The target is the PRD domain of CsiE, a stationary phase-inducible protein from Escherichia coli. Its site spans several helices and loops, with aromatic and aliphatic side chains bordered by polar and charged ones.

Target sequence: ARNFYDDTNLQALVNLCSRRLQKRFESRDIHFLCLYLQYCLLQHHAGITPQFNPLQRRWAESCLEFQVAQEIGRHWQRRALQPVPPDEPLFMALLFSMLRVPDPLR

Starting minibinder, 74 residues: MLSYKEKFKEFLESTGKEKLGLENSKESEEFFLREAKRLDEIEEIYDKSGGSKEKEIELLIELYKKYLKEREKQ

Binder helix 1 lies against the target's Trp59, Leu94 and Met98, helix 2 crosses target Phe32, Tyr39 and Phe91, and helix 3 follows target Leu35, Tyr39 and Leu42. All structures and outcomes here come from computation, not from an assay.

Step 1 applies L20F+F32L to the binder, and predicted binding is stronger. Phe20 keeps the backbone hydrogen bond to target Gln56 and the contact with Trp59, while adding packing against Gln56 and Leu94. The binder's smaller Leu32 retains target Phe52 but gives up Gln56, Phe91 and Leu94. An aromatic ring may serve this patch better from position 20, though neither mutation is tested alone. This design becomes the running best.

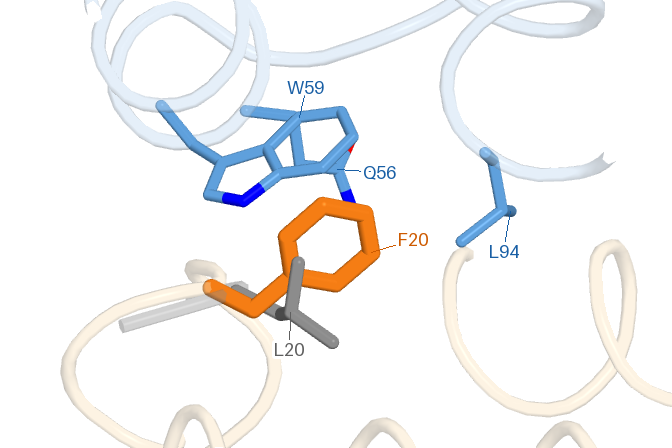
L20F, with the old side chain in gray, the new one in orange, and target Gln56, Trp59 and Leu94 in blue. Only one of the repeated predictions is pictured each time, with dashes for its possible hydrogen bonds; the description keeps to bonds found in a majority of the models.

Step 2, L22M+Y67F, is expected to give a slightly weaker binder. Met22, like the leucine, only grazes target Gln56. Phe67 settles against target Tyr39, Gln43 and Ile48, but elsewhere binder Glu43 and Glu56 lose packing on target Arg28 and Leu35, respectively. Those losses may outweigh the gain, and the pair is dropped.

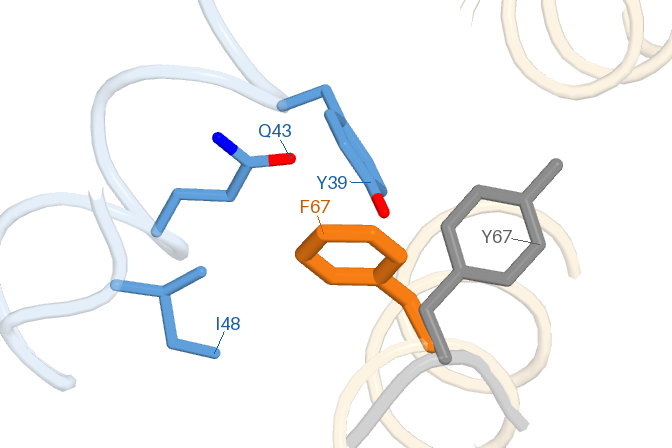
Y67F beside target Tyr39, Gln43 and Ile48.

Step 3 tries L2E, which leaves predicted binding about the same. The leucine, in a binder loop, has no consistent partner, and the glutamate only brushes target Arg100. The opposite charges form no salt bridge, which may be why little changes. The running best stands.

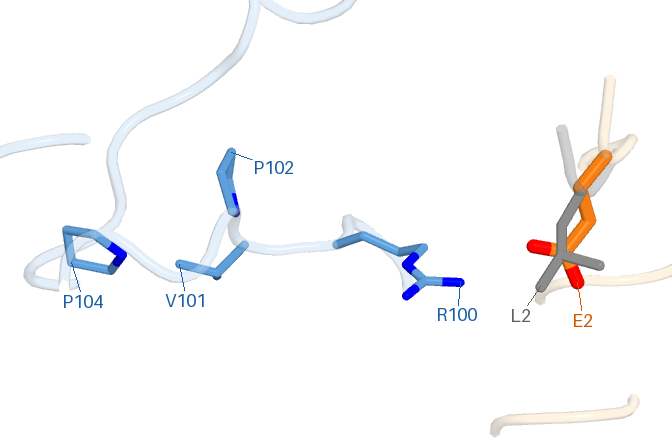
L2E with target Arg100, Val101, Pro102 and Pro104.

With S28A in step 4, predicted binding is weaker. Ser28 on binder helix 2 hydrogen-bonds to target Gln56, whereas alanine has no hydroxyl and merely skims Gln51 and Gln56. The missing bond is a likely cause, although packing along helix 1 also rearranges. Serine stays.

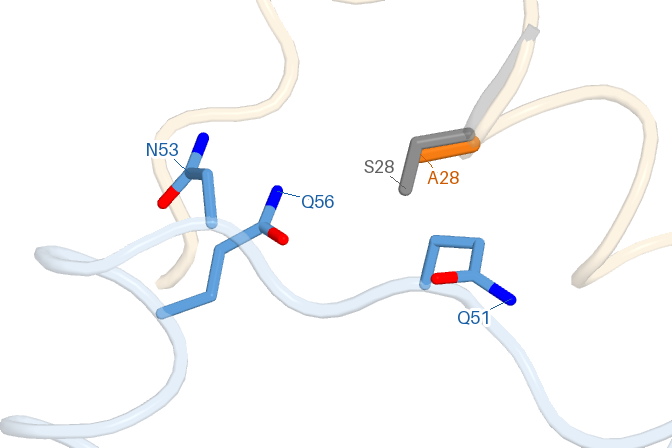
S28A near target Gln51, Asn53 and Gln56.

Step 5 combines T15F+S25Q+I61V, and the result is expected to be a far weaker binder. Beforehand, binder Thr15 and Ser25 lightly touch target Trp59 and Asn53, respectively, and binder Ile61 rests on target Phe4. The variant cannot be placed reliably on the target, so there are no new contacts to explain the drop. All three are discarded.

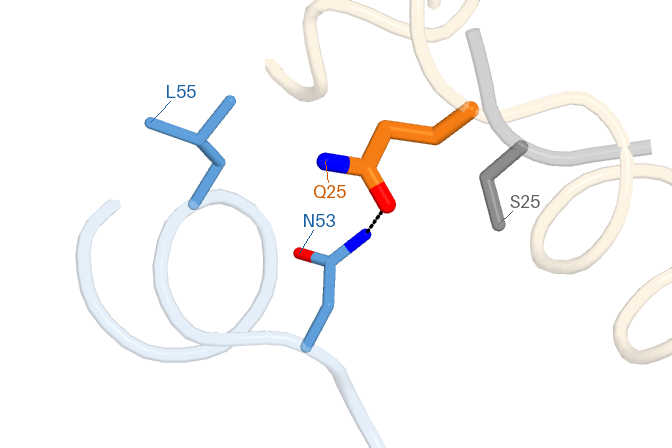
S25Q with target Asn53 and Leu55.

Step 6 puts K53R+E56Y+E62K into helix 3, with little change in predicted binding. Arg53 preserves the salt bridge to target Asp7, and position 62 remains off the interface. Tyr56 lies against target Phe4, Leu35 and Gln38 and hydrogen-bonds to the Leu35 backbone. However, the pose shifts, and binder Tyr4 loses target Leu95 and Leu99 while gaining Arg28 and Asp29. Gains and losses may cancel, and the running best is unchanged.

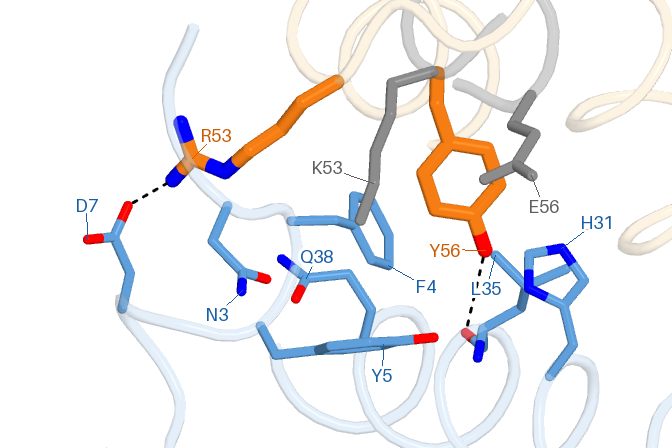
E56Y and K53R among target Phe4, Asp7, His31, Leu35 and Gln38.

In step 7, I42M+I45Y makes predicted binding far weaker. Binder Ile42 sits among target Phe32, Leu35 and Tyr39, and binder Ile45 shares Leu35. No dependable pose emerges for the variant. A flexible methionine and a bulky tyrosine may fit this hydrophobic surface less well than compact, branched side chains, but their effects cannot be separated. Both isoleucines stay.

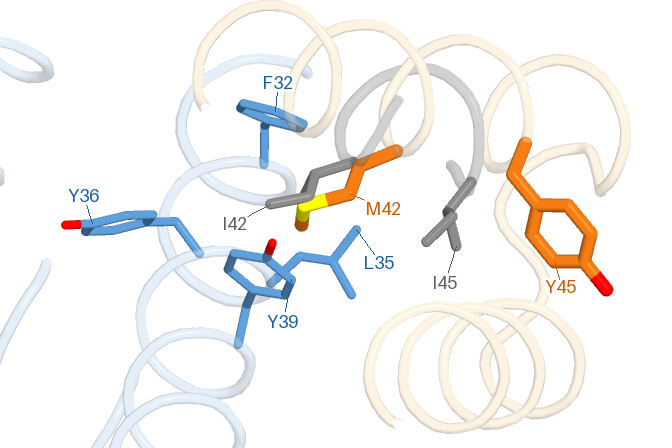
I42M and I45Y with target Phe32, Leu35, Tyr36 and Tyr39.

Step 8 introduces E10F, and the design is expected to be a stronger binder. Glu10 on helix 1 has no lasting target contact, while the phenylalanine meets target Pro104. Aromatic rings pack well against proline, which plausibly helps here. The pose also shifts, bringing binder Phe11 onto target Met98 and Val101 and costing binder Phe20 its hydrogen bond to Gln56 and its contact with Leu94. E10F joins L20F+F32L in the running best.

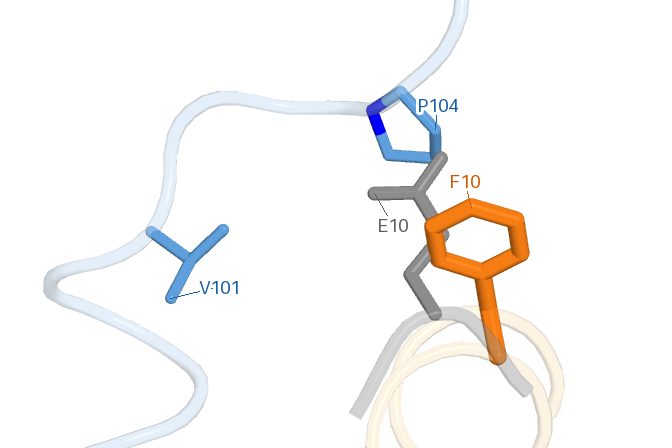
E10F alongside target Val101 and Pro104.

For step 9, F10A+K53E+Y67F, predicted binding is essentially level. Ala10 loses target Pro104, and Glu53 loses the salt bridge to target Asp7. Phe67 trades a hydrogen bond to target Tyr39 for packing against it. New contacts, such as binder Leu2 on target Leu105, may compensate, so neither the ring at position 10 nor the salt bridge looks indispensable. The set is not adopted.

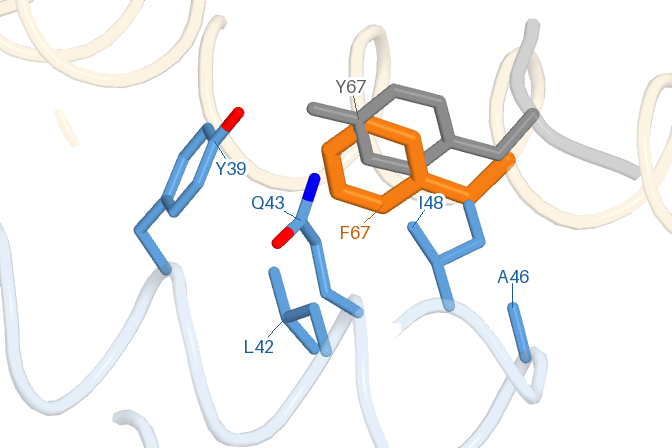
Y67F amid target Tyr39, Leu42, Gln43, Ala46 and Ile48.

Step 10 is R71K alone, and predicted binding hardly moves. Lysine keeps the positive charge and the hydrogen bond to the backbone of target Ala46, suggesting that either donor serves at this end of helix 3. The running best retains arginine.

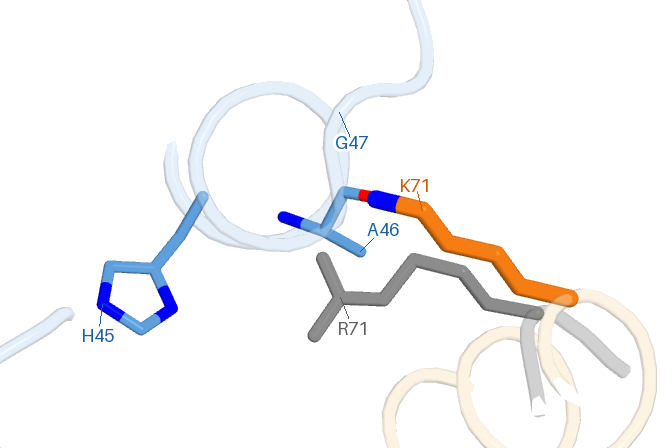
R71K next to target His45, Ala46 and Gly47.

Step 11, K7V+E35Q, is expected to bind about as well as the running best. Val7 still touches target Met98 but cannot form the lysine's salt bridge to Asp103. Gln35 keeps target Phe91 and adds Leu94, while losing Pro50 and the hydrogen bond to the Gln51 backbone. These polar links appear replaceable in this combination, which is not carried forward.

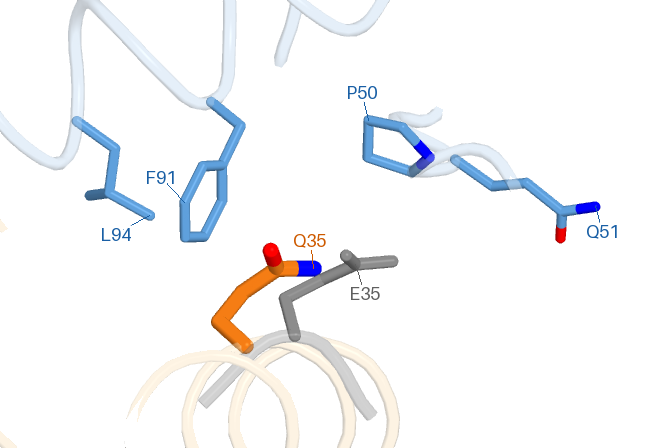
E35Q with target Pro50, Gln51, Phe91 and Leu94.

After K7W+L39E+Y46Q in step 12, predicted binding is much weaker. In the running best, binder Lys7 engages target Met98 and Asp103, binder Leu39 contacts target Phe32 and Phe91, and binder Tyr46 leans on target Arg28 and His31. The variant has no trustworthy placement. Burying a carboxylate between phenylalanines is probably costly, though the other mutations may contribute. None is kept.

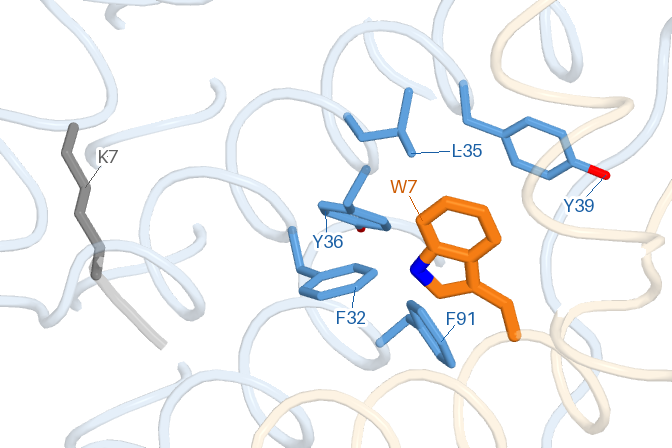
K7W, with the earlier binder overlaid on the new pose, and target Phe32, Leu35, Tyr36, Tyr39 and Phe91.

Step 13 pairs Y4L+R38N and is expected to yield a far weaker binder. Binder Tyr4 contacts target Arg28, Phe32 and Leu99 and hydrogen-bonds to Asp29. Binder Arg38 lies along target Tyr39, Pro50 and Phe91, with a hydrogen bond to Gln43 and a salt bridge to Glu88. The new pose is too uncertain to read, but leucine lacks the hydroxyl and asparagine lacks the reach and charge, so either loss could matter. The running best holds.

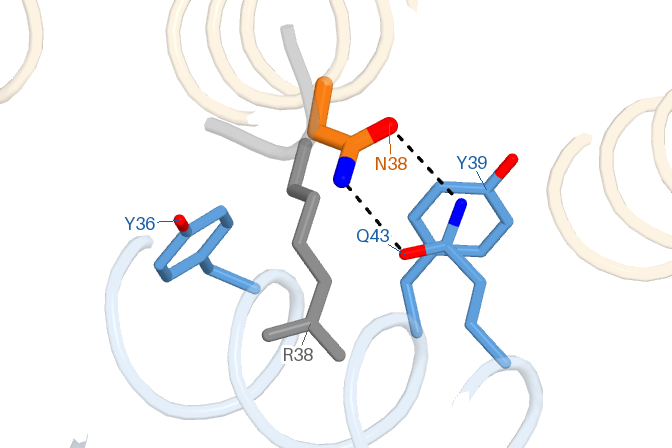
R38N near target Tyr36, Tyr39 and Gln43, with the earlier binder superimposed on the new pose.

Step 14 brings L12F+E35Q+R71K, and predicted binding is stronger. Phe12 takes over the leucine's contact with target Trp59. Gln35 retains target Phe91 but releases Pro50 and Gln51, and Lys71 keeps the bond to the backbone of target Ala46. Elsewhere, binder Tyr67 gains a hydrogen bond to target Gln43. Since R71K alone and E35Q with K7V change little, aromatic packing on Trp59 is a plausible explanation, but L12F is never isolated. All three enter the running best.

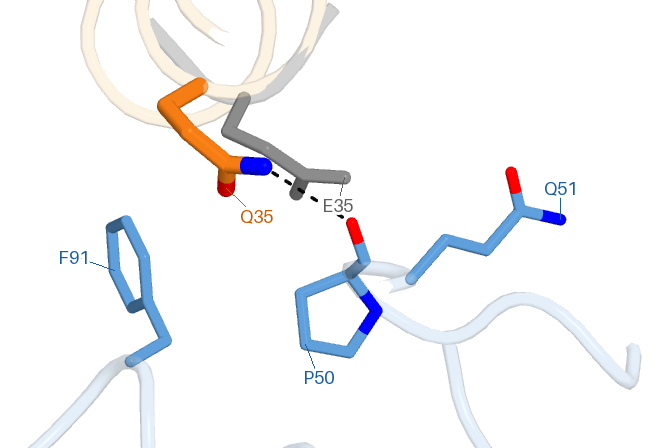
E35Q beside target Pro50, Gln51 and Phe91.

Step 15 tests R38Y+L60S+L63V, for which predicted binding is far weaker. Of the arginine's partners, Tyr38 keeps only target Tyr39. Binder Leu60 covers target Leu35, Tyr39 and Leu42, whereas serine only grazes Tyr5 and Leu35. Val63 scarcely reaches target Tyr39, where the leucine packs, and the pose shifts. Lost polar bonds and thinner hydrophobic packing may both contribute, and the mutations are set aside.

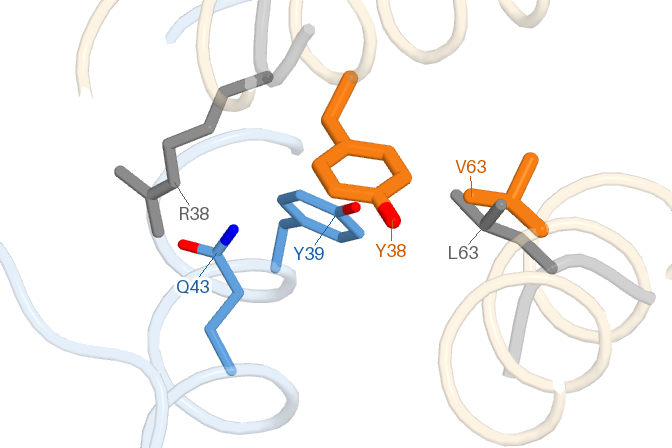
R38Y and L63V with target Tyr39 and Gln43, the earlier binder laid over the new pose.

The overall best is the step 14 design, carrying E10F+L12F+L20F+F32L+E35Q+R71K. It is expected to be a far stronger binder than the start, and its interface is modelled with confidence.

Final sequence: MLSYKEKFKFFFESTGKEKFGLENSKESEEFLLRQAKRLDEIEEIYDKSGGSKEKEIELLIELYKKYLKEKEKQ

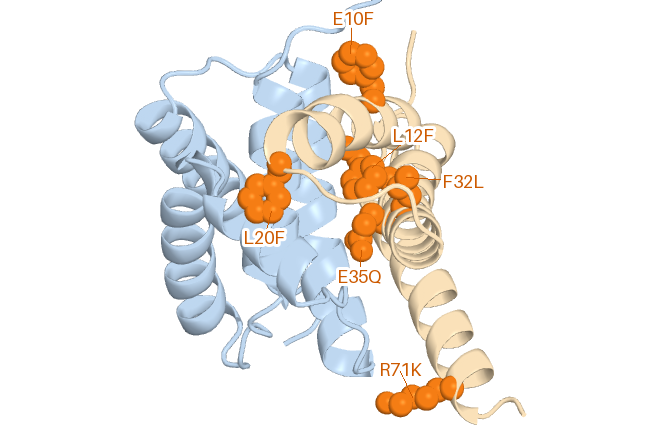
The whole final complex, with the target in pale blue, the binder in pale orange and the side chains that differ from the start as orange spheres.

Against this target, the predictions favor an aromatic face on binder helix 1, with Phe11, Phe12 and Phe20 around target Trp59 and a helpful but dispensable Phe10 on target Pro104. They favor branched hydrophobic side chains at binder positions 39, 42, 45, 60 and 63, covering target Phe32, Leu35, Tyr39 and Phe91. Binder Tyr4 and Arg38, which combine packing with polar bonds to target Asp29 and to Gln43 and Glu88, respectively, also look worth keeping. Most of this evidence comes from grouped mutations. Single mutations support serine over alanine at binder position 28 and show some freedom at positions 2 and 71. The predictions disfavor combinations that put charge, extra bulk or smaller side chains into the central hydrophobic patch, or that strip the polar bonds beside it.